# Designing an antibody Fv against a KorA-like protein

The target is a KorA-like protein from Pseudomonadota, possibly a single domain of it. Its binding site spans helices and loops and is rich in positively charged side chains.

Target sequence: MTKRDFEAAVKRLQISERGIDMARRVLVGGEAQSLVATDYGVTLGAVTHQVSRVWRTYVDALEVPPDHERVSAVLPKDKAEIVRTWERDSRRNR

Starting antibody Fv: VH: QVQLVQSGAEVKKPGASVKVSCKASGYTFTSRNLHWVRQAPGQGLEWMGWIDPKDGETNYTQMFQGRVTMTRDTSISTAYMEVSRLRSDDTAVYYCARGPVDDGDGDTEDVWGKGTTVTVSS VL: QSALTQPPSASGSPGQSVTISCTGTSSDGERYNEVSWYQQHPGKAPKLMIYEDSKRPSGVPDRFSGSKSGNTASLTVSGLQAEDEADYYCSSITSKGKGVFGGGTKLTVL

Backbone model:
Amino acid sequence: MTKRDFEAAVKRLQISERGIDMARRVLVGGEAQSLVATDYGVTLGAVTHQVSRVWRTYVDALEVPPDHERVSAVLPKDKAEIVRTWERDSRRNR
Amino acid sequence: QVQLVQSGAEVKKPGASVKVSCKASGYTFTSRNLHWVRQAPGQGLEWMGWIDPKDGETNYTQMFQGRVTMTRDTSISTAYMEVSRLRSDDTAVYYCARGPVDDGDGDTEDVWGKGTTVTVSS
Amino acid sequence: QSALTQPPSASGSPGQSVTISCTGTSSDGERYNEVSWYQQHPGKAPKLMIYEDSKRPSGVPDRFSGSKSGNTASLTVSGLQAEDEADYYCSSITSKGKGVFGGGTKLTVL
Repeated sequence: MTKRDFEAAVKRLQISERGIDMARRVLVGGEAQSLVATDYGVTLGAVTHQVSRVWRTYVDALEVPPDHERVSAVLPKDKAEIVRTWERDSRRNR
Repeated sequence: QVQLVQSGAEVKKPGASVKVSCKASGYTFTSRNLHWVRQAPGQGLEWMGWIDPKDGETNYTQMFQGRVTMTRDTSISTAYMEVSRLRSDDTAVYYCARGPVDDGDGDTEDVWGKGTTVTVSS
Repeated sequence: QSALTQPPSASGSPGQSVTISCTGTSSDGERYNEVSWYQQHPGKAPKLMIYEDSKRPSGVPDRFSGSKSGNTASLTVSGLQAEDEADYYCSSITSKGKGVFGGGTKLTVL
């Protein structure tokens, strides 16, 4: 996640400075969640919680291009792999 | 103790401006966004905007675009909300509020000011 | 424009359960984020009862519970007591970072 996208996501959350810092180290800095938990003296679950909140907010804020829409489906594994390939190809061509 | 202390009631004429203050104590002022919410007599809650006290970034509701300015002074842990070009339908109680967070420090309570009554009468 | 729709009123007898709904509507495709619920007694500031869809702040009794499915959130008050008679507001933050409140529900304890 870029610094710009990270900061835009956290402005949409009721989140403390400590929660922001923990999520930034993981999502922007690429640090292990267990290391971050140890450094802040919190549980791994507390770090995972903030990371997930920021990530979900980021994903939900992504614009859908005019000729695209989001879908959700339960599919046979072979069909699901095809859909994942289509999704990757769509992101690359943006 | 964590508290938000707001300035006193104000009476204004249409066309004037009002500036309400909100002094924070008992927590790190720059650690969380501060929200402004108003409530007209007999009406529901209306979100006006938030300010990030760390950098002064704001986000306002579209209805107040061009009429509202939110600022802060970090040296005295105080936020300000100003409404210009007041109309009679701006008569309301104006609240500042800090929302709760669950980041492992145990402070999950929201904090609201007691409100500032602004009356706009011709 | 984005809105959160609540019923204007709800009622129940002491000891019963009442559920208040909060449904997001959007004319521009905005999606609501985490939902909070506030209780307000007359003449007082609102008090947070539920945040992050279903979490309770310290000091809020467990007879208040929240849930969210799709674009609809629910507040359930079980074991109704006289002091639960108040106005209840749902609130969220849109994908554009703007706060929003529902119109409020007046809960009457019969």

The site centres on target Lys11 through Gly19 and a helical face running from His49 to Asp60. Binder residues are marked HC (heavy chain) or LC (light chain), unmarked residues belong to the target, and numbering is sequential along each chain. All structures and outcomes here are computed predictions, untested by experiment. Each variant is compared with the working design, the best so far, which is initially the starting Fv.

1. Does the HC D52E, HC D102Q, HC D103G variant retain, exceed, or fall short of the working design's predicted binding? It falls far short. In the working design, HC Asp52 forms a salt bridge with target Lys11, the HC Asp102 backbone hydrogen-bonds to Gln50, and HC Asp103 engages Ser16 and Arg18. The variant cannot be placed reliably on the target. Removing the HC Asp103 side chain may contribute, but no substitution is isolated.

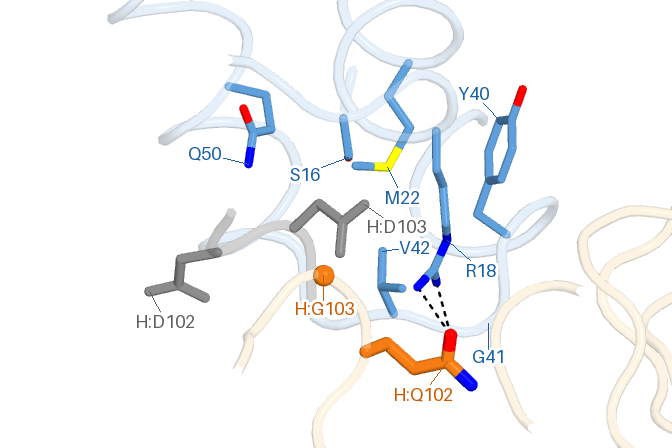
HC D103G and HC D102Q are shown with old side chains in gray, new ones in orange, and target residues, including Ser16, Arg18 and Gln50, in blue. Here and below, any dashes link polar atoms that lie close in one sampled model; some don't hold up in repeat predictions, and the text doesn't count them.

2. How would binding shift if the binder took on HC D102N and HC G104N? It is predicted to weaken sharply. HC Asp102 and HC Gly104 use their backbones to hydrogen-bond to target Gln50 and Arg18, respectively, and no dependable complex emerges once both are replaced. Altered loop shape or the lost negative charge could be responsible.

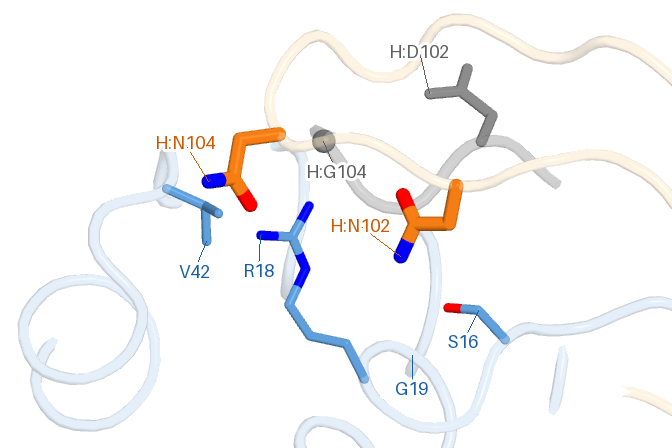
HC D102N and HC G104N are overlaid on the earlier pose near target Ser16 and Arg18.

3. Is the HC S31N, LC N33T variant predicted to be affinity-enhancing, affinity-reducing, or neutral? Strongly affinity-reducing. HC Ser31 pairs backbone to backbone with target Glu17, and LC Asn33 hydrogen-bonds to Thr57, whereas the variant's placement is uncertain. A shorter threonine might not reach Thr57, though either substitution could be at fault.

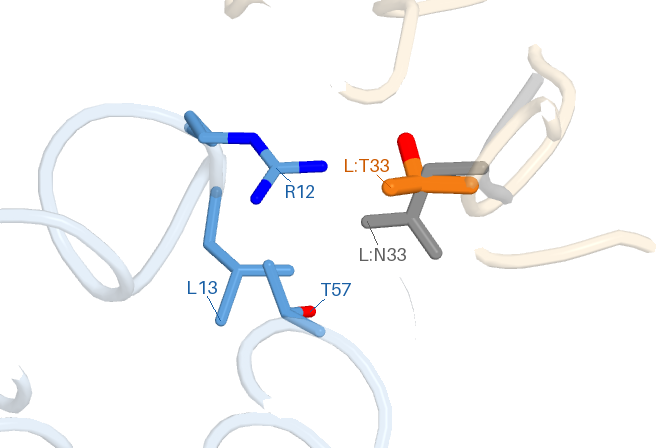
LC N33T is shown with target Arg12, Leu13 and Thr57.

4. Is it true that HC N33K, HC D110S and LC I93M would leave binding unaffected? No, predicted binding rises, and all three enter the working design. LC Met93 rests against target Arg12, as the isoleucine does. HC position 33 gives up a marginal contact with Lys11, and HC position 110 has no stable contact either way. Elsewhere, LC Glu30 gains a salt bridge to Arg12 while HC Glu57 loses one to Lys11. This exchange does not clearly explain the gain.

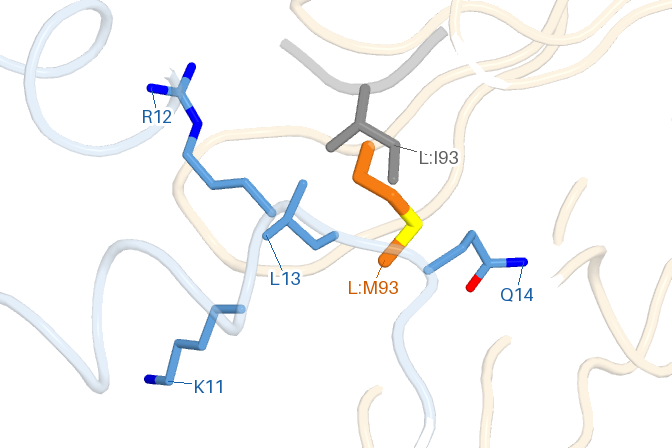
LC I93M is shown beside target Lys11 through Gln14.

5. Does the HC D105E, LC G97E variant retain, exceed, or fall short of the working design's modelled binding? It falls short. HC Glu105 preserves the aspartate's packing and salt bridge with target Arg18. LC Glu97 lies against Lys11, which the glycine only grazes, and LC Asn33 gains a hydrogen bond to the Arg12 backbone. These contacts leave the decline unexplained.

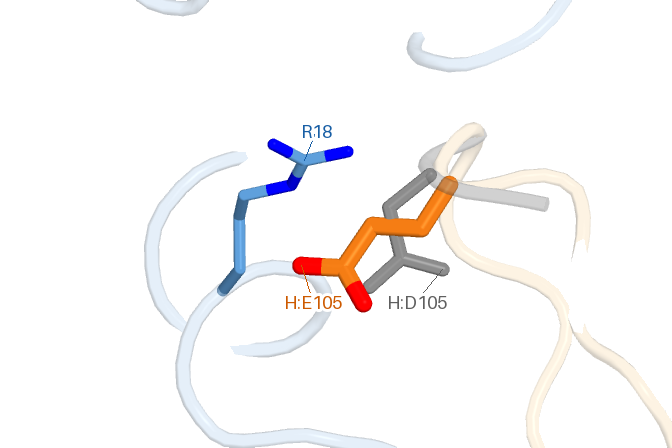
HC D105E is shown with target Arg18.

6. How would binding shift with HC D103Q and LC E52Q? It is expected to weaken greatly. HC Gln103 still hydrogen-bonds to target Ser16 and Arg18, and LC Gln52 still contacts His49 and Arg53. However, the original acids' salt bridges to Arg18 and Arg53 both disappear. Neutral amides can preserve hydrogen bonds but cannot pair charges, which suggests that charge matters at one or both positions.

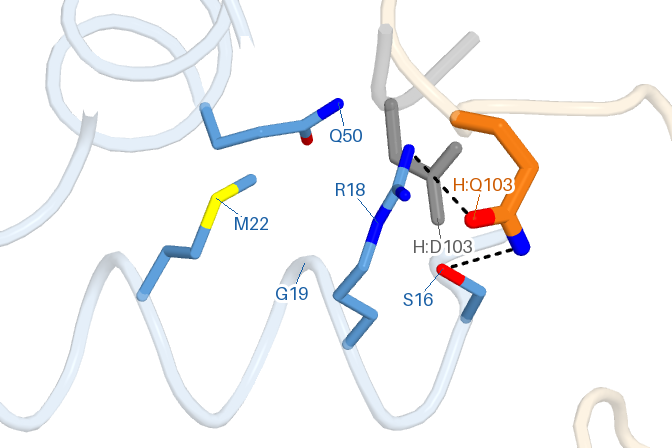
HC D103Q is shown with target Ser16, Arg18 and Gln50.

7. Is the LC R31Y, LC N33Y variant predicted to be affinity-enhancing, affinity-reducing, or neutral? Roughly neutral, so the working design stays. LC Tyr31 keeps the backbone hydrogen bond to target Arg12 but loses the arginine's contact with Asp60. LC Tyr33 trades a hydrogen bond to Thr57 for packing against Arg12, Thr57 and Asp60. Its broad ring may offset what is lost.

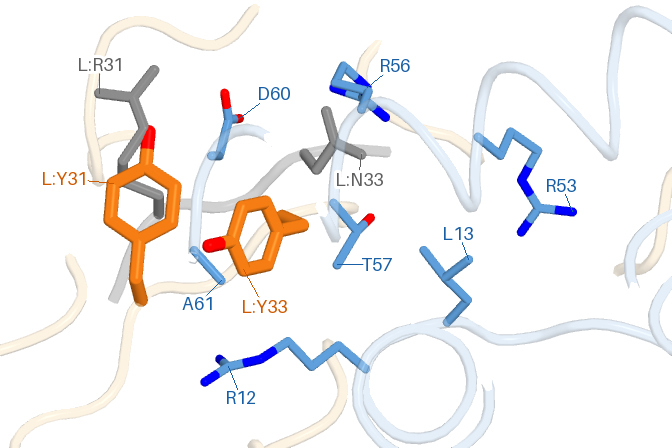
LC N33Y and LC R31Y are shown with target Arg12, Thr57 and Asp60.

8. Is it true that HC G99L and LC S95T would leave binding unaffected? No, computed binding drops steeply. Before and after, these positions only brush target Gln14 and Arg12, respectively, yet the binder moves. HC Asp52 and HC Asp55 gain salt bridges to Lys11, while the light chain loses polar links to Arg12 and Thr57. Added bulk may reshape the loops and displace the binder.

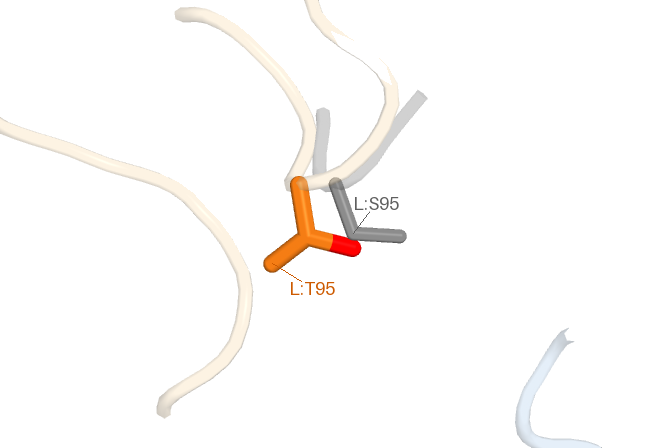
LC S95T is shown with the old binder overlaid on the new pose and no target residue close enough to draw.

9. Does the HC D105A, LC T94P variant retain, exceed, or fall short of the working design's predicted binding? It roughly retains it and is not carried forward. HC Ala105 gives up the aspartate's packing and salt bridge with target Arg18, while LC position 94 stays at the fringe of Arg12. Other links to both arginines go, but HC Glu57 regains its bridge to Lys11. The HC Asp105 bridge seems dispensable, or at least replaceable.

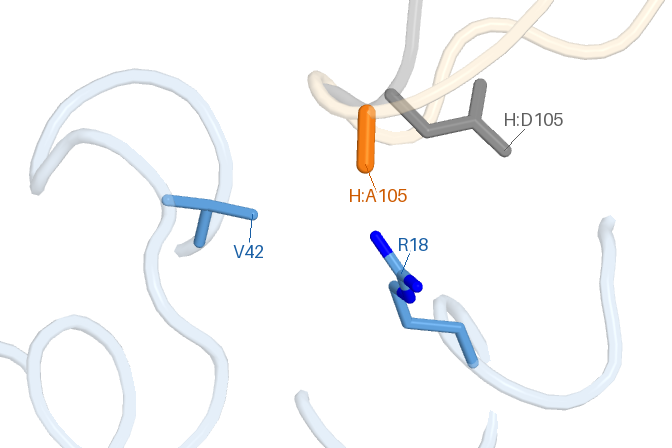
HC D105A is shown with target Arg18 and Val42.

10. How would binding shift if the binder took on HC G104D and LC T94S? It is predicted to strengthen, and both substitutions are kept. Where glycine makes only glancing contacts, HC Asp104 sits against target Ala46 and His49 and hydrogen-bonds to the histidine. LC position 94 remains peripheral, and LC Met93 adds contact with Gln14. The new contacts may outweigh the salt bridges lost from HC Asp103 to Arg18 and from LC Glu30 to Arg12, though neither substitution is tested alone.

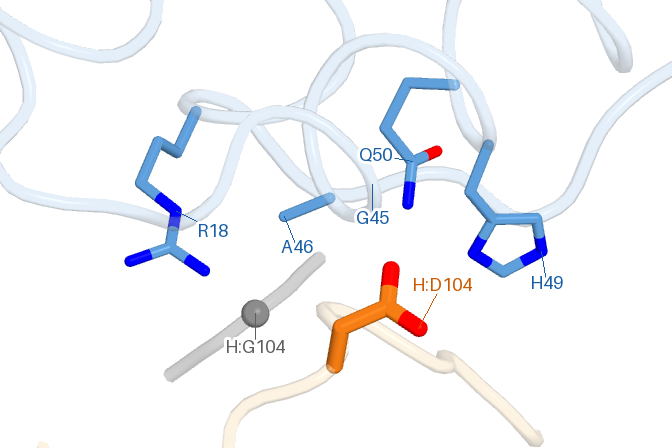
HC G104D is shown with target Arg18, Ala46 and His49.

11. Is the HC D103T, HC D105Y, LC S95T variant expected to be affinity-enhancing, affinity-reducing, or neutral? Strongly affinity-reducing. HC Asp103 hydrogen-bonds to target Ser16 and, through its backbone, to Arg18, while the other two positions now make little or no contact. The variant has no convincing bound arrangement. Losing that aspartate is a plausible cause, although LC S95T also appears in the eighth variant.

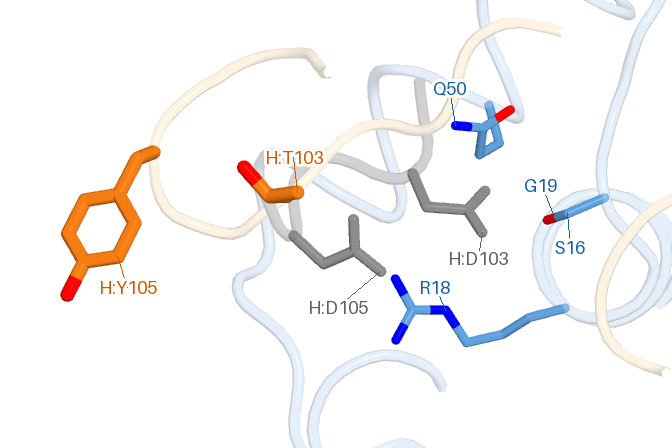
HC D103T and HC D105Y are overlaid on the earlier pose near target Ser16 and Arg18.

12. Is it true that HC D103S and LC K96R would leave binding unaffected? No, modelled binding drops sharply. LC Lys96 has no lasting target contact, and arginine preserves its charge, whereas HC Asp103 holds target Ser16 and Arg18. Suspicion therefore falls on HC D103S, but the variant yields no reliable complex in which to check this.

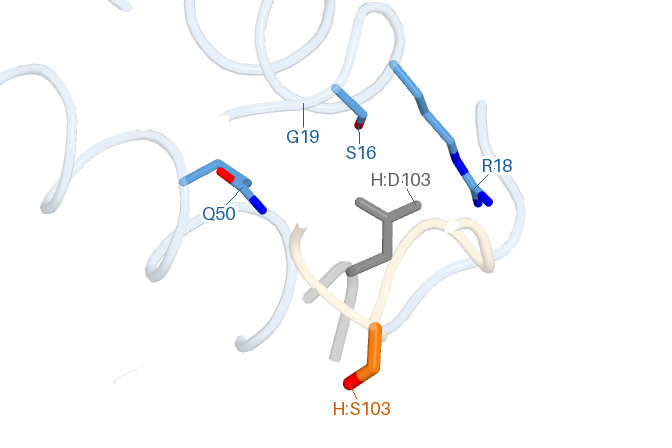
HC D103S is shown with target Ser16, Arg18 and Gln50.

13. Does the HC D103P, LC G97S variant retain, exceed, or fall short of the working design's computed binding? It falls short. HC Pro103 loses the hydrogen bonds to target Ser16 and Arg18, and the binder shifts. LC Ser97 turns a faint contact with Lys11 into packing and a hydrogen bond to its backbone. Proline restricts backbone geometry and may distort the heavy-chain loop more than this gain can offset.

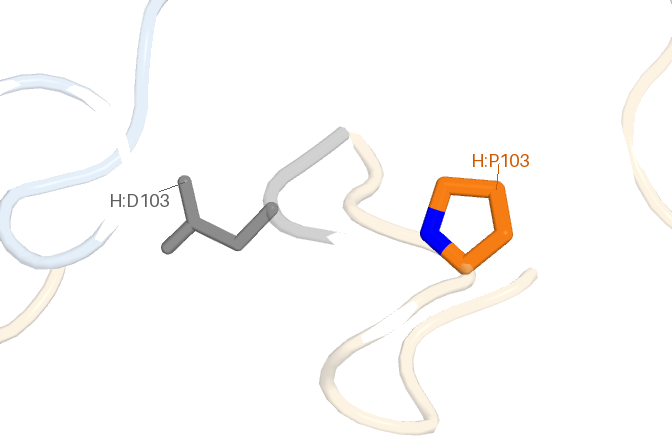
HC D103P is shown with the old binder overlaid on the new pose and no target residue within drawing range.

14. How would binding shift with HC V101G and LC M93I? It is predicted to weaken. HC Val101 lies against target Gln14, Ile15 and Ser16, and glycine keeps none of this packing. LC Ile93 retains the methionine's contacts with Arg12 and Gln14 and adds Leu13. The missing valine seems the likelier cause, although LC M93I also reverses part of the fourth variant.

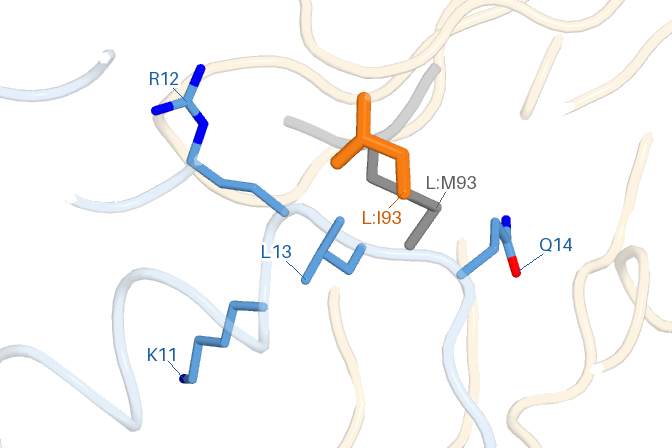
LC M93I is shown with target Arg12, Leu13 and Gln14.

15. Is the HC K33R, HC G99D, HC D104L variant predicted to be affinity-enhancing, affinity-reducing, or neutral? Affinity-reducing. From positions with little previous contact, HC Arg33 hydrogen-bonds to the target backbone at Lys11 and Leu13, and HC Asp99 to Gln14. HC Leu104 leaves Ala46 and His49 for Arg18, Met22 and Gln50. The binder shifts, and both HC Val101 and HC Asp102 lose contacts, which may cost more than the new bonds supply.

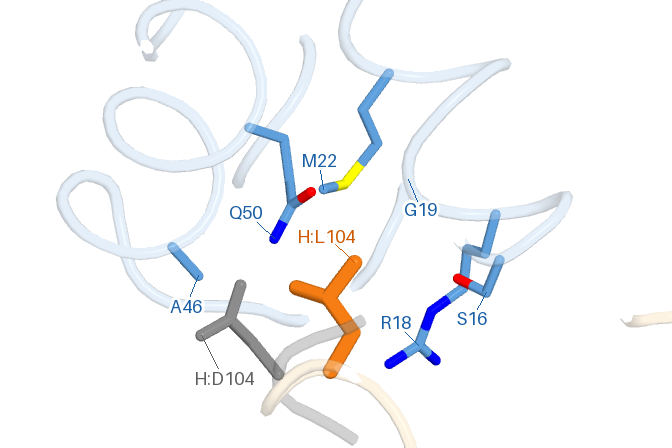
HC D104L is shown near target Arg18, Met22 and Gln50, with the old binder overlaid on the new pose.

16. Is it true that HC R32S and HC D107K would leave binding unaffected? No, predicted binding rises, and both are kept. HC Arg32 only skims target Ser16, and neither HC Asp107 nor the new residues touch the target consistently. Nearby, the HC Gly99 backbone gains a hydrogen bond to Gln14, and HC Asp102 leaves His49 and Gln50 to take over bonding to Ser16 from HC Asp103. The benefit is probably indirect, through rearrangement of this loop.

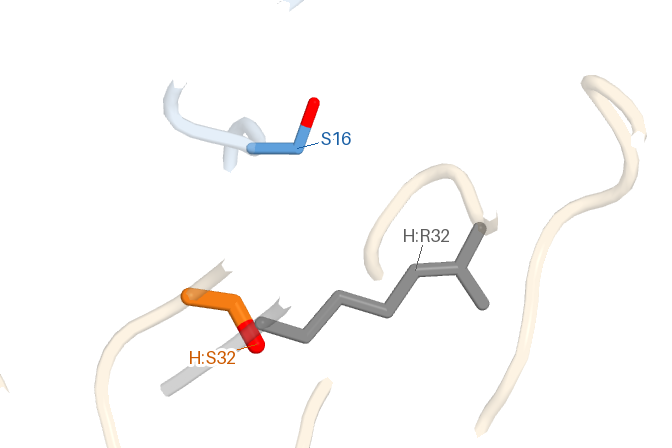
HC R32S is shown with target Ser16.

The sixteenth variant is the best overall and is predicted to bind far better than the starting Fv. It carries HC R32S, N33K, G104D, D107K and D110S, together with LC I93M and T94S.

Final design: VH: QVQLVQSGAEVKKPGASVKVSCKASGYTFTSSKLHWVRQAPGQGLEWMGWIDPKDGETNYTQMFQGRVTMTRDTSISTAYMEVSRLRSDDTAVYYCARGPVDDDDGKTESVWGKGTTVTVSS VL: QSALTQPPSASGSPGQSVTISCTGTSSDGERYNEVSWYQQHPGKAPKLMIYEDSKRPSGVPDRFSGSKSGNTASLTVSGLQAEDEADYYCSSMSSKGKGVFGGGTKLTVL

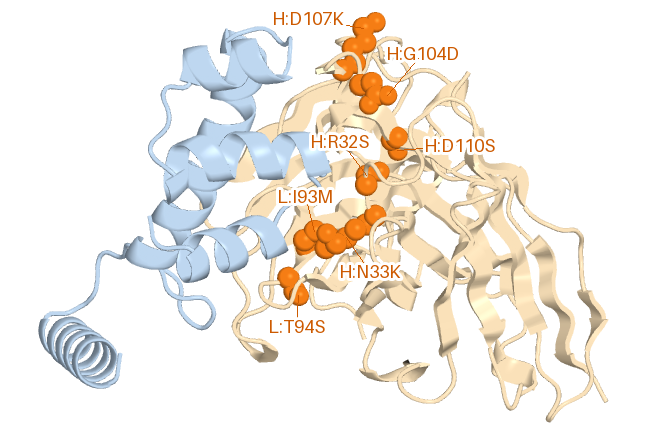
The final complex shows the target in pale blue and the binder in pale orange, with side chains that differ from the start as orange spheres.

## What this target wants from a binder

The predictions favor a third heavy-chain loop that follows target Gln14 through Arg18: glycine at HC 99, a compact hydrophobic valine at HC 101 against Ile15 and Ser16, and aspartates at HC 102 to 104. In the confidently modelled final interface, HC Asp102 hydrogen-bonds to Ser16, while the other two aspartates hold Arg18 through their backbones, so loop shape probably matters alongside charge. The HC Ser31 backbone and positively charged HC Lys54 engage Glu17, and HC His35 hydrogen-bonds to Gln14.

On the light chain, the favored design sets acids against the basic helical face, with LC Glu34 bridging to Arg53 and Arg56, and LC Glu52 engaging Arg53 and His49. Hydrophobic LC Met93 covers Arg12 and Gln14. LC Asn33 hydrogen-bonds to Thr57, though tyrosine is tolerated there alongside LC R31Y.

The predictions argue against replacing HC Asp103, enlarging HC Gly99, removing the HC Val101 side chain, or neutralizing HC Asp102 or LC Glu52. Each caution is an inference from substitutions made in combination. Extra contacts alone are a poor guide, since every variant seen to shift the binder gains some and is still predicted to bind less well.